User: How does a binder grip a helical surface where a few hydrophobic side chains lie among lysines, arginines and acids? The target is a PsiF repeat-containing protein.

Target sequence: MNKRPPLSLIAAFFVAGLAVSPGHAQAPVPCEDMLKDLRAKMTTAKLSDADKAKVQALEAKGVERCNADDDKRANEFFTQALKVLGN

Starting binder: GRIIDMLYDFAFGIQRMADAMPGGGEEARRVFDAGADFAIDVDDAEVELRRNGLLDEESEREAALELIDYMREEFRRNVPQLLPLLEALEAEVQ

The two are predicted to dock like this:
Amino acid sequence: MNKRPPLSLIAAFFVAGLAVSPGHAQAPVPCEDMLKDLRAKMTTAKLSDADKAKVQALEAKGVERCNADDDKRANEFFTQALKVLGN
Amino acid sequence: GRIIDMLYDFAFGIQRMADAMPGGGEEARRVFDAGADFAIDVDDAEVELRRNGLLDEESEREAALELIDYMREEFRRNVPQLLPLLEALEAEVQ
């Protein structure tokens, strides 16, 4: 049993990770696709004020990473926001 | 670079730990929030480093150690069970 720090914990969120990426080999899920999914779910969500603020902060960070062409980190922030929406 | 990537991996790993906690109760929410707050602060630190042109690993290490010091009290207050992980991260950053 390995008690390493959670630098490599594996709990992949893989709803979109199996999609065939158009145009490029080994492209990550486009961050714009995850943002679109997040925003769609936000329109129907019922959140406390605290949860809404958390989702909005995580979305903003994901957009900053997406605009910096860091799709992996963008998608991690978007995944976190989606988790707030599903809890 | 490498140090900033380690910080992101730590933060998102904490959130994955929260996902694996059964029941998703108050403790799981505190663990999730700790990871989210850490990730947000890592992004803020990276943005600041980039704005100042401080992209070398030593600048990242200094910022990371400062962030870890800043976050230690929040971890102690809200998620003391994660303190050993934060100390391990600090050791890896040094």
């Amino acid at each position: 049993m390995n008690k390493r720090p959670p630098l490599s914990l594996i709990a992949a969120f893989f709803v979109a990770g199996l999609a065939v990426s158009p145009g490029h080999a080994q492209a990550p899920v486009p961050c714009e696709d995850m943002l679109k999914d997040l925003r769609a779910k936000m329109t129907t969500a019922k959140l406390s004020d605290a949860d809404k603020a958390k989702v909005q902060a995580l979305e903003a960070k994901g957009v900053e990473r997406c605009n910096a062409d860091d799709d992996k980190r963008a998608n991690e922030f978007f995944t976190q926001a989606l988790k707030v929406l599903g809890n | 670079g490498r140090i900033i990537d380690m910080l992101y991996d730590f933060a998102f790993g904490i959130q994955r730990m929260a996902d694996a906690m059964p029941g998703g109760g108050e403790e799981a929410r505190r663990v999730f929030d700790a990871g989210a707050d850490f990730a947000i602060d890592v992004d803020d630190a990276e943005v600041e480093l980039r704005r100042n042109g401080l992209l070398d690993e030593e600048s990242e290490r200094e910022a990371a150690l400062e962030l870890i010091d800043y976050m230690r009290e929040e971890f102690r207050r809200n998620v003391p069970q994660l303190l050993p992980l934060l100390e391990a991260l600090e050791a890896e950053v040094q």

Model: It has to cover the nonpolar patch while accommodating the surrounding charges. In the starting design, binder helices 1 and 2 set Y8, F12 and A39 against target F77, while binder acids pair with target K54, K61, R65, R73 and K83. All structures and binding effects described here are computed predictions, not laboratory measurements.

User: What happens in the first trial, F32D+I40H?

Model: The pair is predicted to impair binding severely. Binder F32 lies against target Q80, K83 and V84, and binder I40 against target L58 and K61. The variant cannot be placed reliably. Making nonpolar contacts polar is a plausible cause, but neither mutation can be blamed alone.

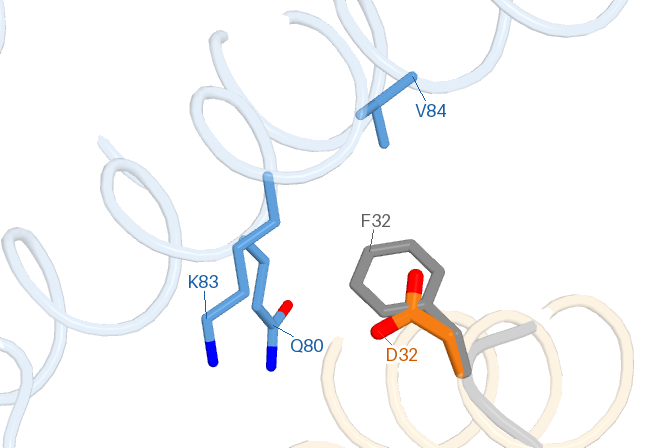
F32D overlaid on the earlier pose, with the old side chain gray, the new one orange and target Q80, K83 and V84 blue. Dashes in these pictures mark polar contacts in a single prediction; some don't hold up in repeat predictions, and the text doesn't count them.

User: And Q15A+R29E?

Model: This ranks better and becomes the best design so far. Binder position 15 still touches target Q80, while position 29 exchanges a salt bridge with target D51 for a like-charge approach. That looks unfavorable, and the binder also shifts, so these contacts do not explain the gain.

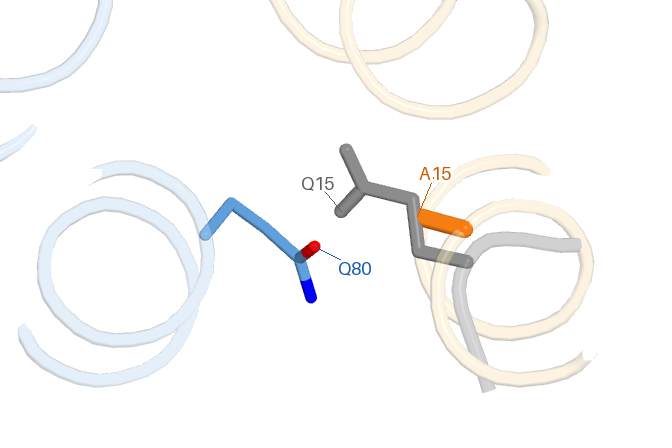
Q15A beside target Q80, with the old binder overlaid on the new pose.

User: What does L85M do?

Model: Predicted binding is essentially unchanged, so leucine stays. Binder L85, in helix 4, touches target I10, whereas methionine finds no lasting partner as the pose shifts. That contact seems dispensable.

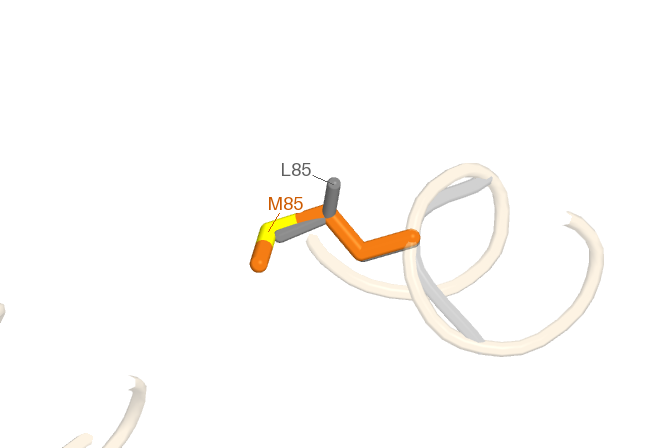
L85M, with the old binder overlaid on the new pose and no target residue near enough to draw.

User: How about D44W+L82W?

Model: The calculation strongly disfavors it. Binder D44 forms a salt bridge with target K61, while binder L82 in helix 4 has no stable target contact. With both tryptophans, no dependable arrangement emerges. Losing the charge pair may matter, as may extra bulk within the binder.

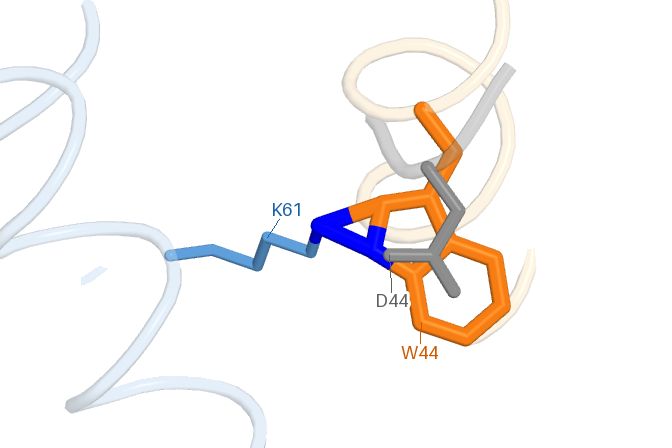
D44W beside target K61.

User: What comes of Y8E+D33W?

Model: It ranks far worse. Binder Y8 rests on target R73 and F77; glutamate pairs with target R65 and R73 but leaves F77. Binder position 33 trades its salt bridge with target K54 for packing against K54 and L58, and the binder moves. The new contacts apparently cannot replace the old, though the mutations' separate effects are unknown.

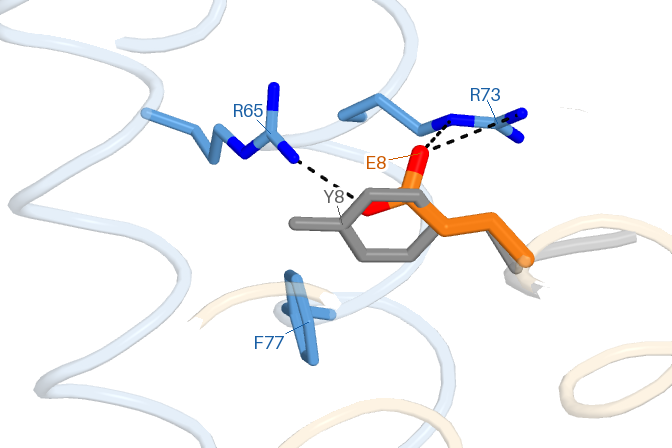
Y8E with target R65, R73 and F77.

User: What about A15I?

Model: This variant is predicted to bind much more weakly. Binder A15 sits against target Q80, and isoleucine leaves the complex without a trustworthy pose. Since glutamine also fits here, the trouble may be branching close to the helix backbone more than size.

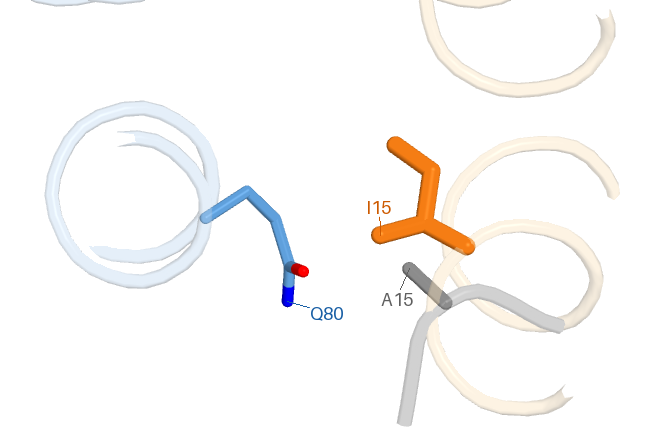
A15I beside target Q80.

User: How does F12N+Q81F fare?

Model: It ranks worse. Binder F12 covers target E76, F77 and Q80, whereas asparagine hydrogen-bonds to E76 and Q80. Binder position 81 stays off the interface. Binder Y8 gains a hydrogen bond to target R65, but binder A15 and R16 lose target Q80 and E76, respectively. Polar bonds probably substitute poorly for the ring, although F12N is not isolated.

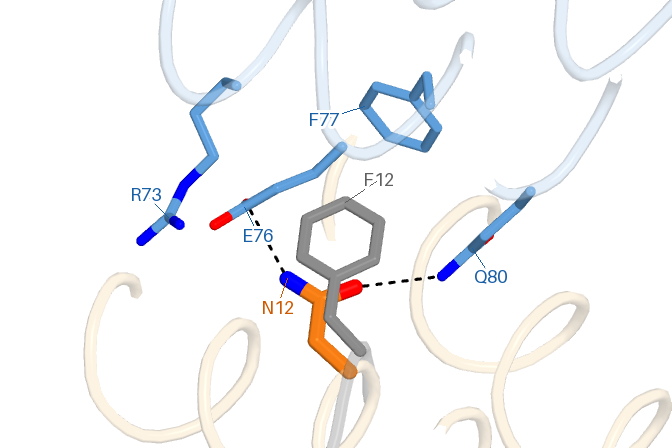
F12N with target R73, E76, F77 and Q80.

User: And A39L?

Model: It is predicted to impair binding greatly. Binder A39, in helix 2, meets target F77, and with leucine no convincing placement is found. A space that suits a methyl group is probably too tight for leucine.

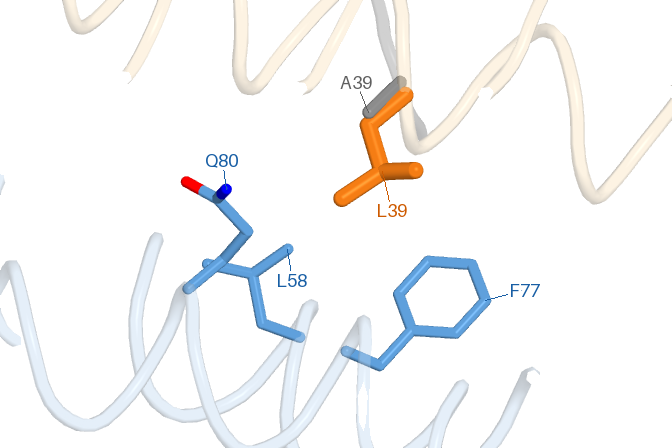
A39L with target L58, F77 and Q80.

User: What is the effect of D9V?

Model: The calculation disfavors it. Binder D9 pairs with target R73 in the starting design, but at this stage neither aspartate nor valine holds a steady contact. Binder Y8 gains a hydrogen bond to target R65, and binder A15 leaves target Q80. The contacts offer no clear explanation.

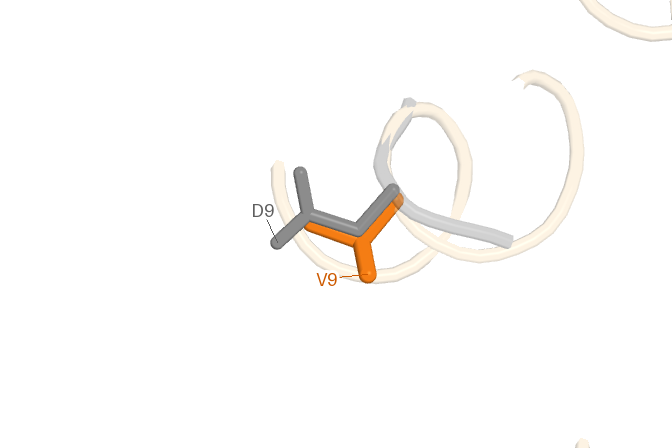
D9V, with no target residue near enough to draw.

User: What does D44R do?

Model: It ranks far worse. The salt bridge to target K61 gives way to neighboring positive charges, and binder R50 also comes near target R65. This single mutation suggests that the acid at binder position 44 matters in its own right.

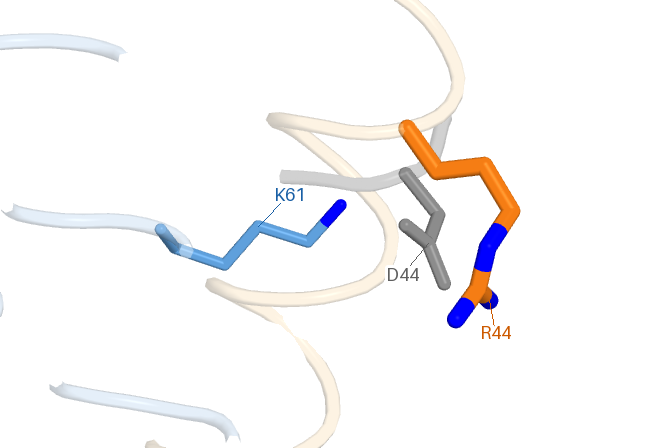
D44R beside target K61.

User: How about A36I?

Model: It is predicted to improve binding, and joins Q15A+R29E in the best design so far. Binder A36 only grazes target L58, while isoleucine reaches target K54, L58 and Q80. Filling that space beside helix 2 seems to outweigh the lost contacts of binder A15 with target Q80 and binder R16 with target E76.

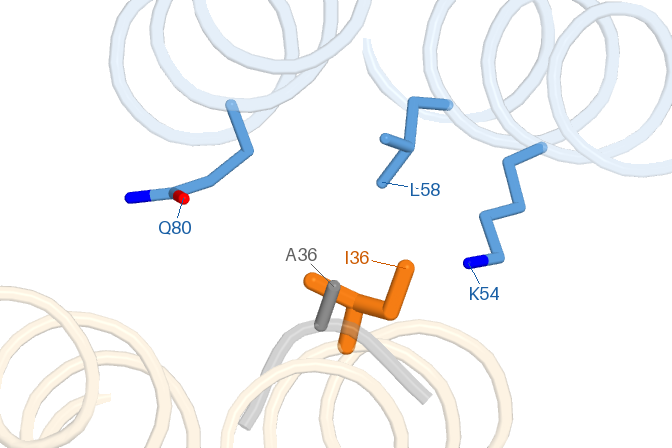
A36I with target K54, L58 and Q80.

User: And I40F+D43I?

Model: Together they are predicted to bind more weakly. Binder position 40 adds target A57 and F77 to its contacts with L58 and K61. Binder position 43 still packs but gives up salt bridges to target K61 and R65. Meanwhile binder Y8 loses target F77, and binder E46 approaches the target acid D70. Crowding around F77 is possible, but the cause cannot be assigned to either mutation.

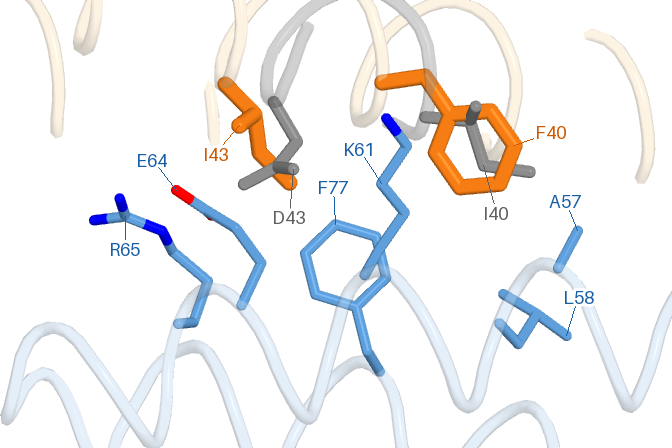
I40F+D43I with target A57, L58, K61, E64, R65 and F77.

User: What happens with I40L+E74R?

Model: The ranking hardly moves, and neither mutation is kept. Leucine at binder position 40 retains target L58 and K61 and adds A57, while binder V47 gains contact with target E64. Binder position 74, in helix 3, has no regular partner either way. A similar aliphatic side chain appears acceptable at 40.

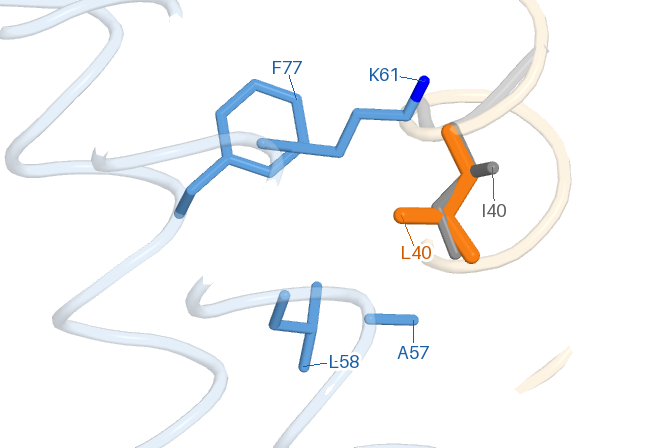
I40L with target A57, L58, K61 and F77, the old binder overlaid on the new pose.

User: What about F12Y?

Model: It is heavily disfavored by the calculation. Binder F12 touches target E76, F77 and Q80, but tyrosine keeps only Q80. Binder A39 also loses target F77, and binder D9 loses its renewed salt bridge with target R73. The added hydroxyl may be hard to fit or bury, displacing the ring.

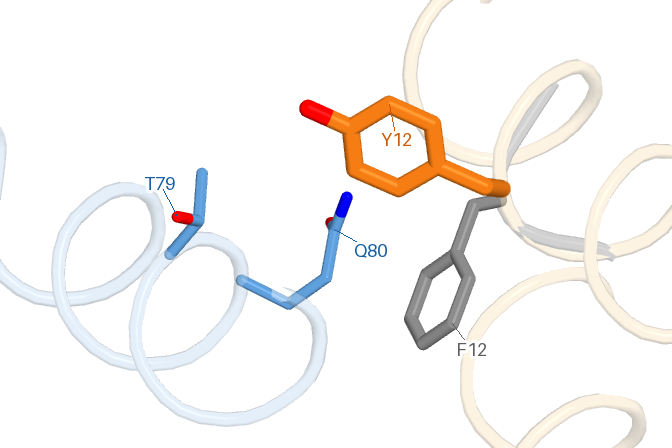
F12Y with target T79 and Q80, the old binder overlaid on the new pose.

User: How does A15T+D43K fare?

Model: It ranks far worse. Binder A15 only brushes target Q80, while binder D43 pairs with target K61 and R65; the variant has no reliable docking geometry. Lysine would face positive charges, and threonine branches like isoleucine, so either mutation could contribute.

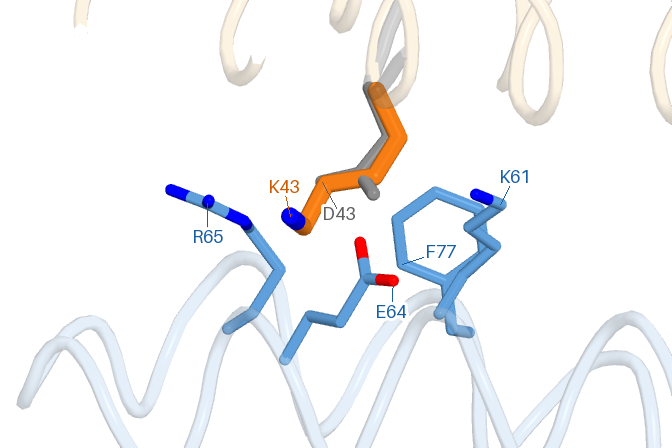
D43K overlaid on the earlier pose, with target K61, E64, R65 and F77.

User: And D43A?

Model: This is predicted to bind more tightly and is carried into the best design so far. Alanine keeps the contact with target F77, surrenders the salt bridges to target K61 and R65, and removes a negative charge near target E64. Binder E46 moves near target D70. Perhaps repulsion and the cost of partly burying aspartate exceed what its bridges repay, and alanine avoids both without the bulk of isoleucine or lysine.

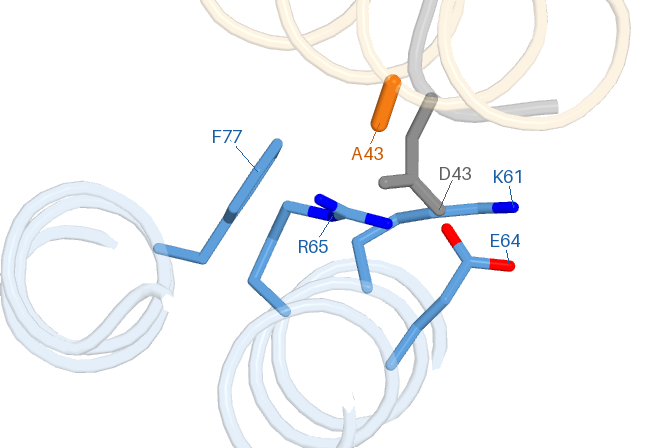
D43A with target K61, E64, R65 and F77.

User: What does F32S do?

Model: It ranks about level, so phenylalanine stays. Binder F32 lies against target Q80 and V84, while serine makes no persistent contact. The ring apparently adds little here, which cautions against blaming the F32D+I40H result simply on its removal.

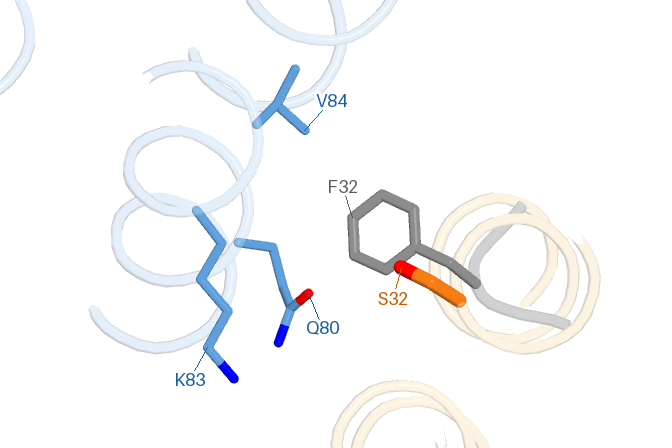
F32S with target Q80, K83 and V84.

User: Which design is best overall?

Model: The one carrying Q15A+R29E+A36I+D43A, which ranks far better than the start and has a confidently predicted interface.

Final binder: GRIIDMLYDFAFGIARMADAMPGGGEEAERVFDAGIDFAIDVADAEVELRRNGLLDEESEREAALELIDYMREEFRRNVPQLLPLLEALEAEVQ

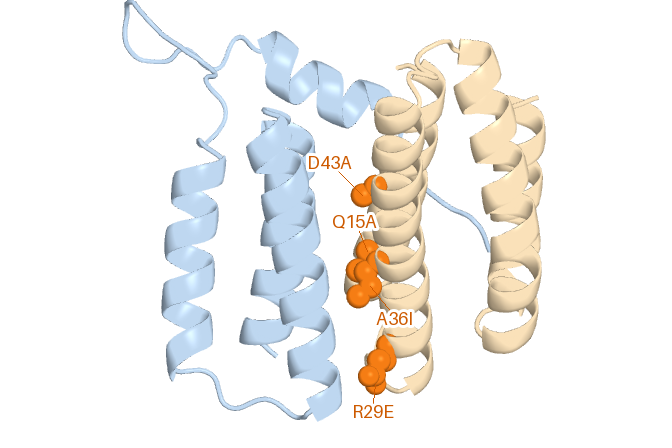
The whole final complex, with the target pale blue, the binder pale orange and side chains that differ from the start as orange spheres.

User: What does this target want from a binder?

Model: The predictions favor a closely fitted nonpolar face over target F77, L58 and Q80. On the binder, that means phenylalanine at 12, isoleucine at 36, alanine at 39 and 43, and isoleucine or leucine at 40. Binder Y8 also covers target F77, though its evidence comes from a paired mutation, and the ring at binder position 32 appears optional.

Around that face, the predictions favor acids opposite the target's positive charges, most clearly binder D44 against target K61. The final model also pairs binder D5 and D9 with target R73, binder D19 with target K83, binder E29 and D33 with target K54, and binder E46 with target R65.

On the binder, they argue against tyrosine at 12, isoleucine at 15, valine at 9, leucine at 39 and a positive charge at 44. A salt bridge is not automatically worth keeping: at position 43, beside target F77 and E64, the predictions prefer a small, uncharged side chain.